The target is the phosphocarrier protein HPr from Bacillota: MIEKTVKIENELGLHARPAALFVRECSKYKSEIYLKKNDFQINAKSIMGIMAMGISEGDEVEIIVDGPDEERAMSEIVKVLEEL

The starting binder is an antibody Fv: VH: EVQLQESGPSLVKPSQTLSLTCSVTGDSVTSIAWSWIRKFPGNKLEYMGYIDNKGSAKYHPSLKSRISITRDTSKNQHYLQLSSVTTEDTATYYCANGSLQYWGEGTLVTVSA VL: DIVLTQSPATLSVTPGDSVSLSCRASQSILKQLHWYQQKSHESPRLLIKYASKLESGIPSRFSGSGSGTDFTLSINSVETEDFGMYFCQQAFVPLLTFGGGTKLEIK

The site runs from an HPr strand carrying E32 and Y34, through the N38–D39 loop and the F40–N43 strand, to loop residues K45 and S46 and a helix bearing M48 and A52. Initially, the heavy chain holds the N38–D39 loop, the light chain covers Q41, N43 and the helix, and both meet at F40. Numbering is sequential along each chain, without antibody conventions. Every structure and binding verdict here comes from calculation rather than experiment.

## Step 1: light-chain 30, 32 and 94

Light-chain L30F/Q32E/P94L lowers predicted affinity relative to the start, which remains the template, meaning the best design so far. F30 rests on HPr N43 as leucine did. Light-chain E32 gains packing against HPr Y34 but loses glutamine's hydrogen bond to the Q41 backbone, while L94 keeps HPr F40 and gives up A52. Light-chain Y50 also stops packing against Q41. These losses may outweigh the gain.

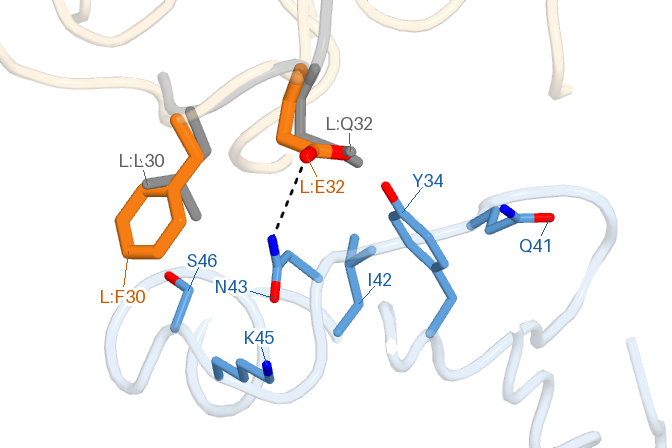
Light-chain Q32E and L30F near HPr Y34, Q41 and N43, with old side chains gray, new ones orange and target residues blue. Throughout, dashed lines are the polar contacts of just the one model drawn; some don't hold up in repeat predictions, and the text doesn't count them.

## Step 2: heavy-chain 32, light-chain 94

Heavy-chain I32L with light-chain P94Y is strongly disfavored by the calculation. In the template, the isoleucine lies against HPr N38 and D39, and the proline against F40 and A52. The variant cannot be placed reliably, so crowding by the larger tyrosine is only a guess.

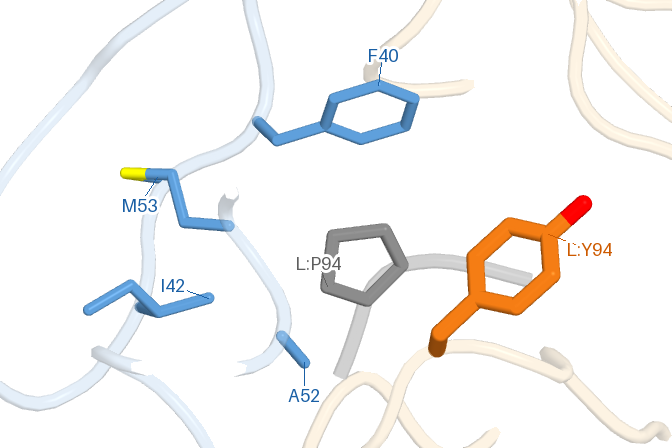
Light-chain P94Y, laid onto the template's pose, beside HPr F40 and A52.

## Step 3: heavy-chain 32, light-chain 93

With heavy-chain I32W and light-chain V93N, predicted affinity is much lower. No dependable binding geometry emerges. Tryptophan may be too bulky beside HPr N38 and D39, and asparagine puts a polar amide where valine met the nonpolar M48 and A52. Either could be responsible.

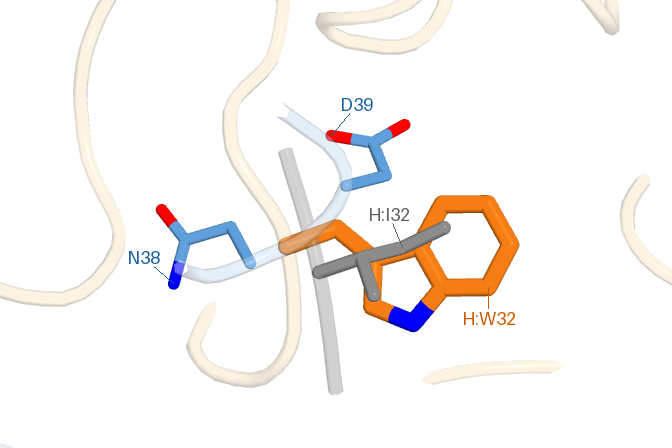
Heavy-chain I32W with HPr N38 and D39.

## Step 4: light-chain 27, 30 and 94

Light-chain Q27I/L30I/P94G is predicted to be harmful. Position 27 loses a marginal contact with HPr M48, and I30 preserves the packing on N43. The clearest change is at 94, where glycine leaves HPr F40 and only grazes A52. Removing the proline ring plausibly leaves that hydrophobic patch poorly covered.

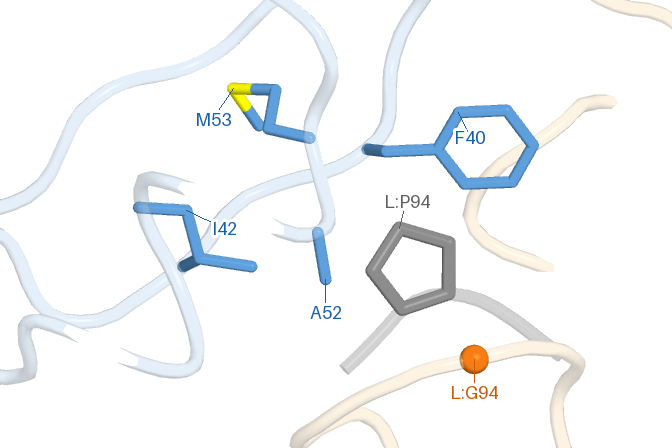
Light-chain P94G beside HPr F40, I42, A52 and M53.

## Step 5: heavy-chain 32, light-chain 93

Heavy-chain I32N plus light-chain V93E sharply lowers predicted affinity. Both replace a branched hydrocarbon with a polar group, and the resulting complex is too uncertain to read. A carboxylate near HPr M48 and A52 would probably shed water without finding a charged partner.

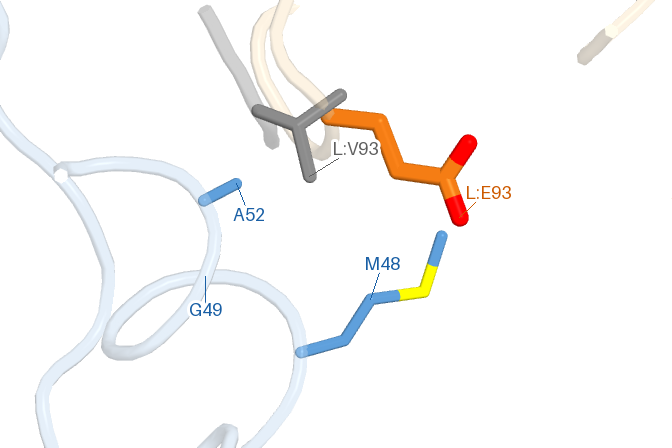
Light-chain V93E, superimposed on the template's pose, near HPr M48, G49 and A52.

## Step 6: light-chain 32, 50 and 92

Light-chain Q32E/Y50K/F92D is favored by the calculation and becomes the template. Light-chain E32 trades the bond to HPr's Q41 backbone for hydrogen bonds with Y34 and N43. K50 leaves HPr Q41 to lie along Y34, and D92 hydrogen bonds to S46, replacing phenylalanine's packing on S46 and M48. Light-chain L30 additionally reaches HPr K45 and S46, and P94 reaches I42.

Carboxylates suit these hydroxyl and amide donors. However, the same glutamate makes no such bonds in step 1, so its role seems to depend on its neighbors.

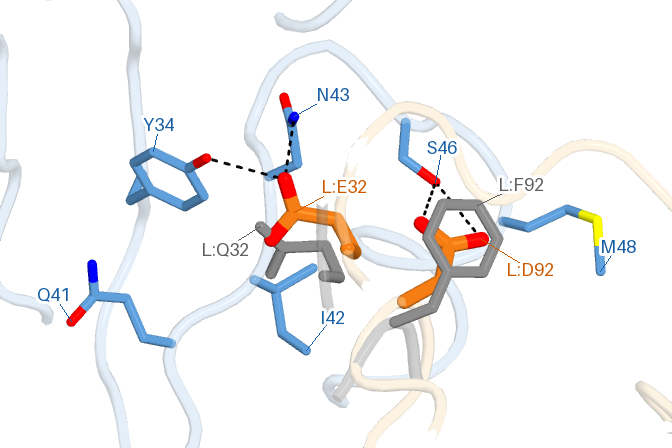
Light-chain Q32E and F92D with HPr Y34, N43, S46 and M48.

## Step 7: position 32 in both chains

Pairing heavy-chain I32L with light-chain E32F is predicted to be very harmful. There is no trustworthy pose, but phenylalanine cannot reproduce glutamate's hydrogen bonds to HPr Y34 and N43. I32L also appears in step 2, so even this conservative swap is suspect.

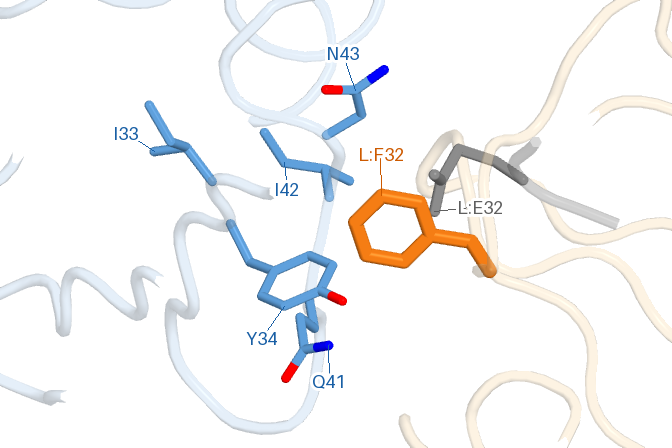
Light-chain E32F near HPr Y34, Q41 and N43.

## Step 8: heavy-chain 98, light-chain 94

Heavy-chain G98A and light-chain P94L give a much lower predicted affinity. The template's glycine skims HPr N38, D39 and F40, while its proline contacts F40, I42, A52 and M53. An added methyl might crowd the target loop or strain CDR-H3, but the variant's placement is too doubtful to tell.

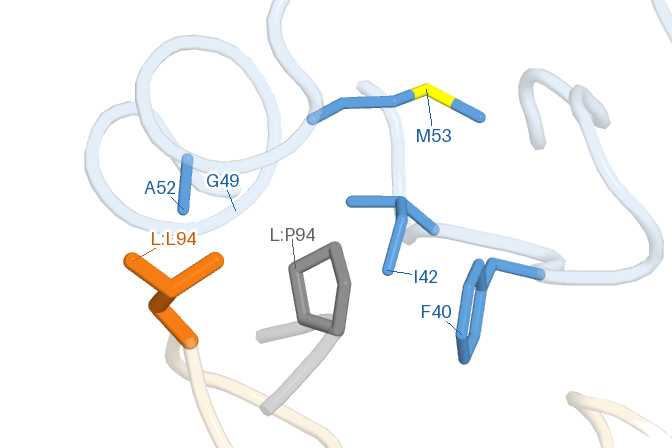
Light-chain P94L, overlaid on the template's pose, with HPr F40, I42 and A52.

## Step 9: heavy-chain 52, light-chain 32

The combination of heavy-chain D52G and light-chain E32T is heavily disfavored by the calculation. Position 52 only brushes HPr N38 either way. Threonine still touches HPr Y34 but bonds to neither Y34 nor N43, probably because it is too short. Heavy-chain A33 loses its backbone bond to N38, and light-chain packing on K45 and M48 thins. New contacts from heavy-chain S99 to D39 and light-chain V93 to G49 apparently do not compensate.

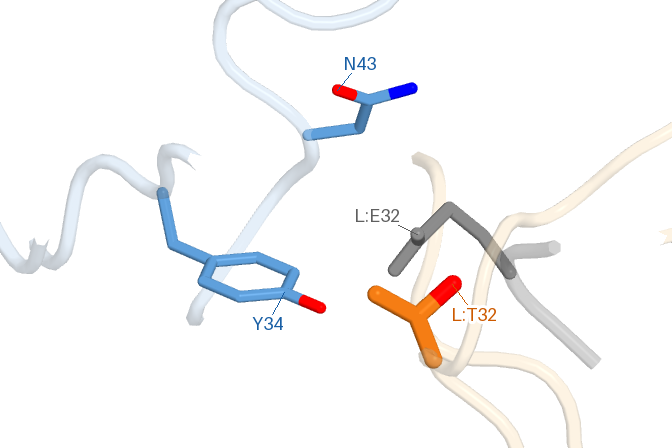
Light-chain E32T beside HPr Y34 and N43.

## Step 10: heavy-chain 32 and 58, light-chain 92

After heavy-chain I32R/K58N and light-chain D92G, predicted affinity is far lower. R32 forms a salt bridge with HPr D39, yet heavy-chain S99 loses its hydrogen bonds to that residue, and A33 its backbone bond to N38. G92 exchanges the bond to HPr S46 for a backbone bond to N43, while position 58 stays peripheral. The new charge pair seems poor compensation for the disrupted network.

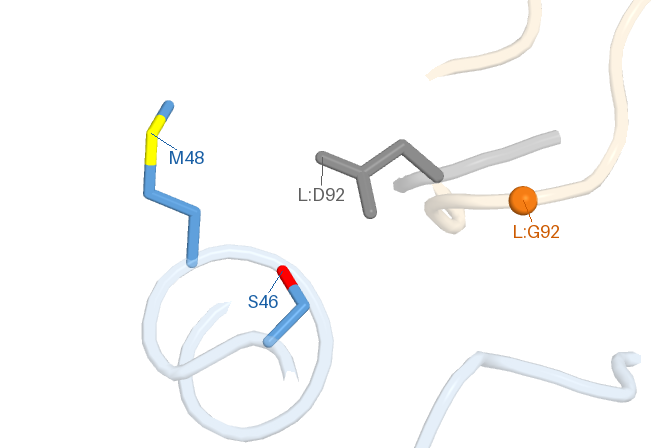
Light-chain D92G near HPr S46 and M48.

## Step 11: heavy-chain 53, light-chain 96

Heavy-chain N53D with light-chain L96F raises predicted affinity, and both swaps enter the template. D53 retains asparagine's hydrogen bonds to HPr N38 and adds a salt bridge to K37. F96 packs against HPr F40 and I42, where leucine hardly reached F40. Light-chain V93 loses A52 and P94 loses F40. The added charge, the larger ring or both could explain the gain.

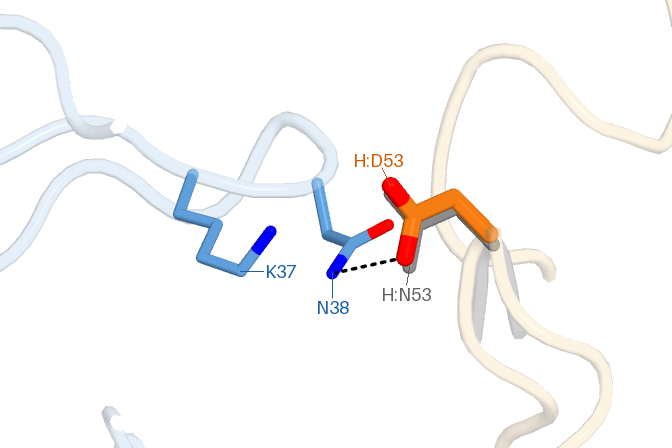
Heavy-chain N53D with HPr K37 and N38.

## Step 12: heavy-chain 50 and 58, light-chain 53

Heavy-chain Y50I/K58P plus light-chain K53R is predicted to be severely harmful. The model finds no convincing arrangement. Isoleucine removes an aromatic partner of HPr F40, and proline may distort the CDR-H2 backbone. Arginine could in principle preserve lysine's salt bridge to HPr E32.

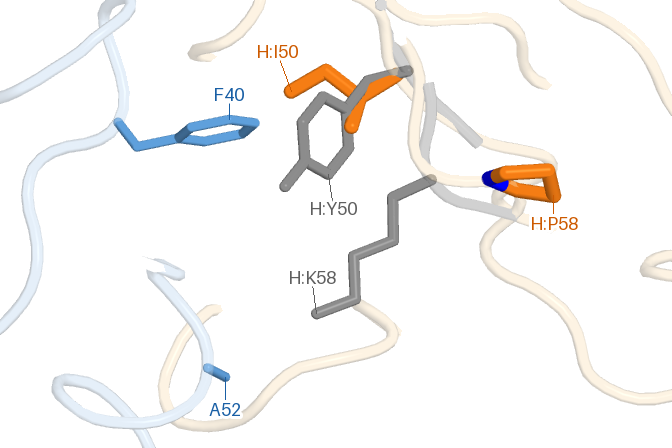
Heavy-chain Y50I and K58P, placed on the template's pose, near HPr F40 and A52.

## Step 13: heavy-chain 99, light-chain 30 and 91

Heavy-chain S99R with light-chain L30Y/A91S is disfavored by the calculation. R99 keeps the backbone bond to HPr D39 and replaces serine's other hydrogen bond with a salt bridge. Y30 bonds to HPr's K45 backbone but packs only on S46, and position 91 remains marginal. Meanwhile, light-chain E32 loses its bond to N43 and F96 its contact with I42, which may account for the decline.

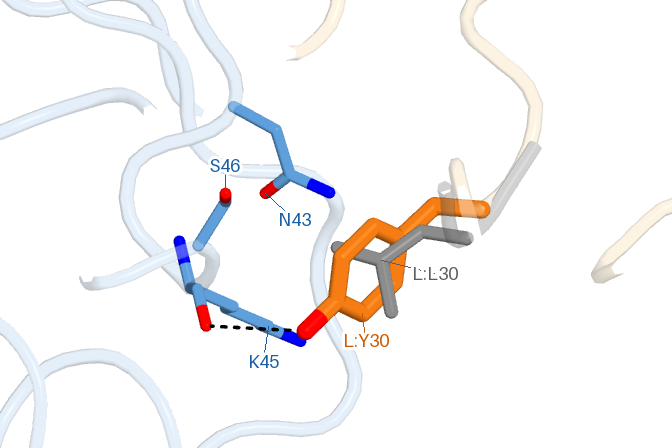
Light-chain L30Y beside HPr N43, K45 and S46.

## Step 14: light-chain 30 and 94

Light-chain L30F/P94L is predicted to be helpful and is carried forward. F30 keeps HPr K45 and S46 while releasing N43, and position 94 shifts from I42 to F40. Leucine is a reasonable partner for that aromatic ring, though the contacts alone do not explain the gain. Both swaps belong to the disfavored set in step 1, and P94L to that in step 8, so the surrounding sequence probably matters.

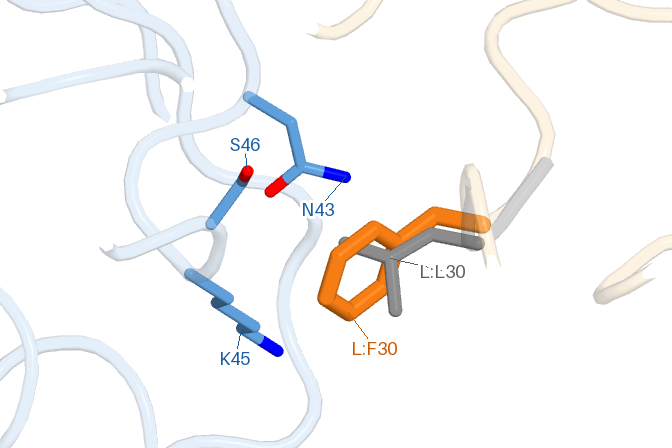
Light-chain L30F beside HPr N43, K45 and S46.

## Step 15: light-chain 50 and 94

Light-chain K50Y/L94P, restoring two starting residues, lowers predicted affinity, so the template stands. Y50 keeps the contact with HPr Y34 and adds a hydrogen bond to Q41, while P94 moves from F40 back to I42. Losing either the F40 packing or lysine's charge might outweigh that extra bond.

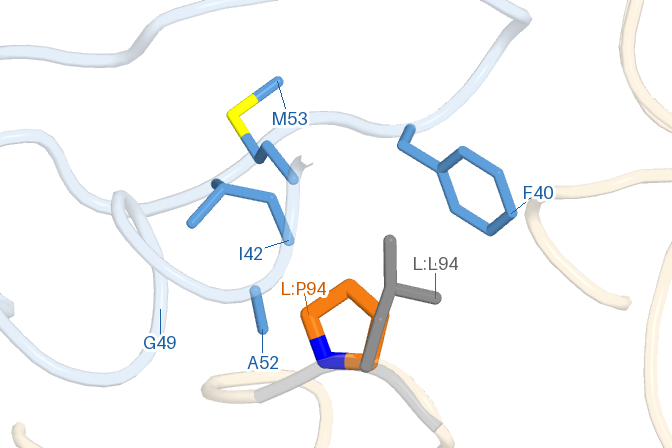
Light-chain L94P near HPr F40, I42 and A52.

## The resulting design

The best design comes from step 14, with predicted affinity far higher than the start and a confidently modelled interface. It carries heavy-chain N53D and light-chain L30F/Q32E/Y50K/F92D/P94L/L96F: VH: EVQLQESGPSLVKPSQTLSLTCSVTGDSVTSIAWSWIRKFPGNKLEYMGYIDDKGSAKYHPSLKSRISITRDTSKNQHYLQLSSVTTEDTATYYCANGSLQYWGEGTLVTVSA VL: DIVLTQSPATLSVTPGDSVSLSCRASQSIFKELHWYQQKSHESPRLLIKKASKLESGIPSRFSGSGSGTDFTLSINSVETEDFGMYFCQQADVLLFTFGGGTKLEIK

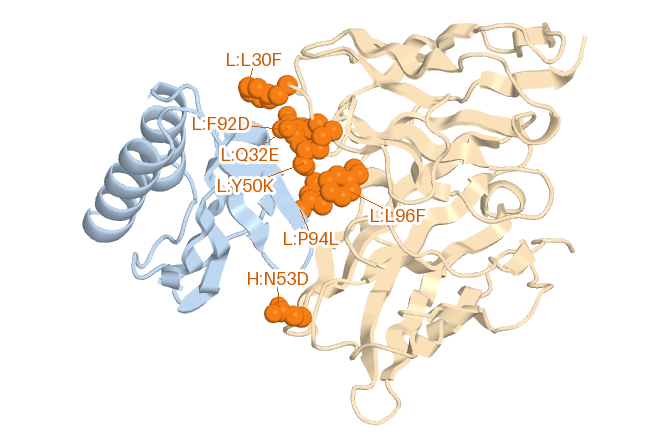
The final complex, with HPr pale blue, the binder pale orange and side chains that differ from the start as orange spheres.

Around HPr N38 and D39, the predictions favor hydrogen bonds from compact residues: heavy-chain A33, D53, N97, G98 and S99, with I32 packed alongside. D53's salt bridge to K37 is absent from the final model. HPr F40 is best served by aromatic and aliphatic neighbors, here heavy-chain Y50 and light-chain L94 and F96, while light-chain V93 covers M48.

On the polar side, the calculation prefers light-chain carboxylates, with E32 facing HPr Y34 and N43, and D92 facing S46. Light-chain K50 lies on Y34, F30 covers K45 and S46, and K31 pairs with HPr's own E32.

The predictions argue against replacing heavy-chain I32, introducing arginine beside HPr D39, making light-chain 93 polar, or stripping side chains from around HPr F40. Since no swap is tested alone, these preferences apply to combinations, and a rejected swap can merit another try once its neighbors change.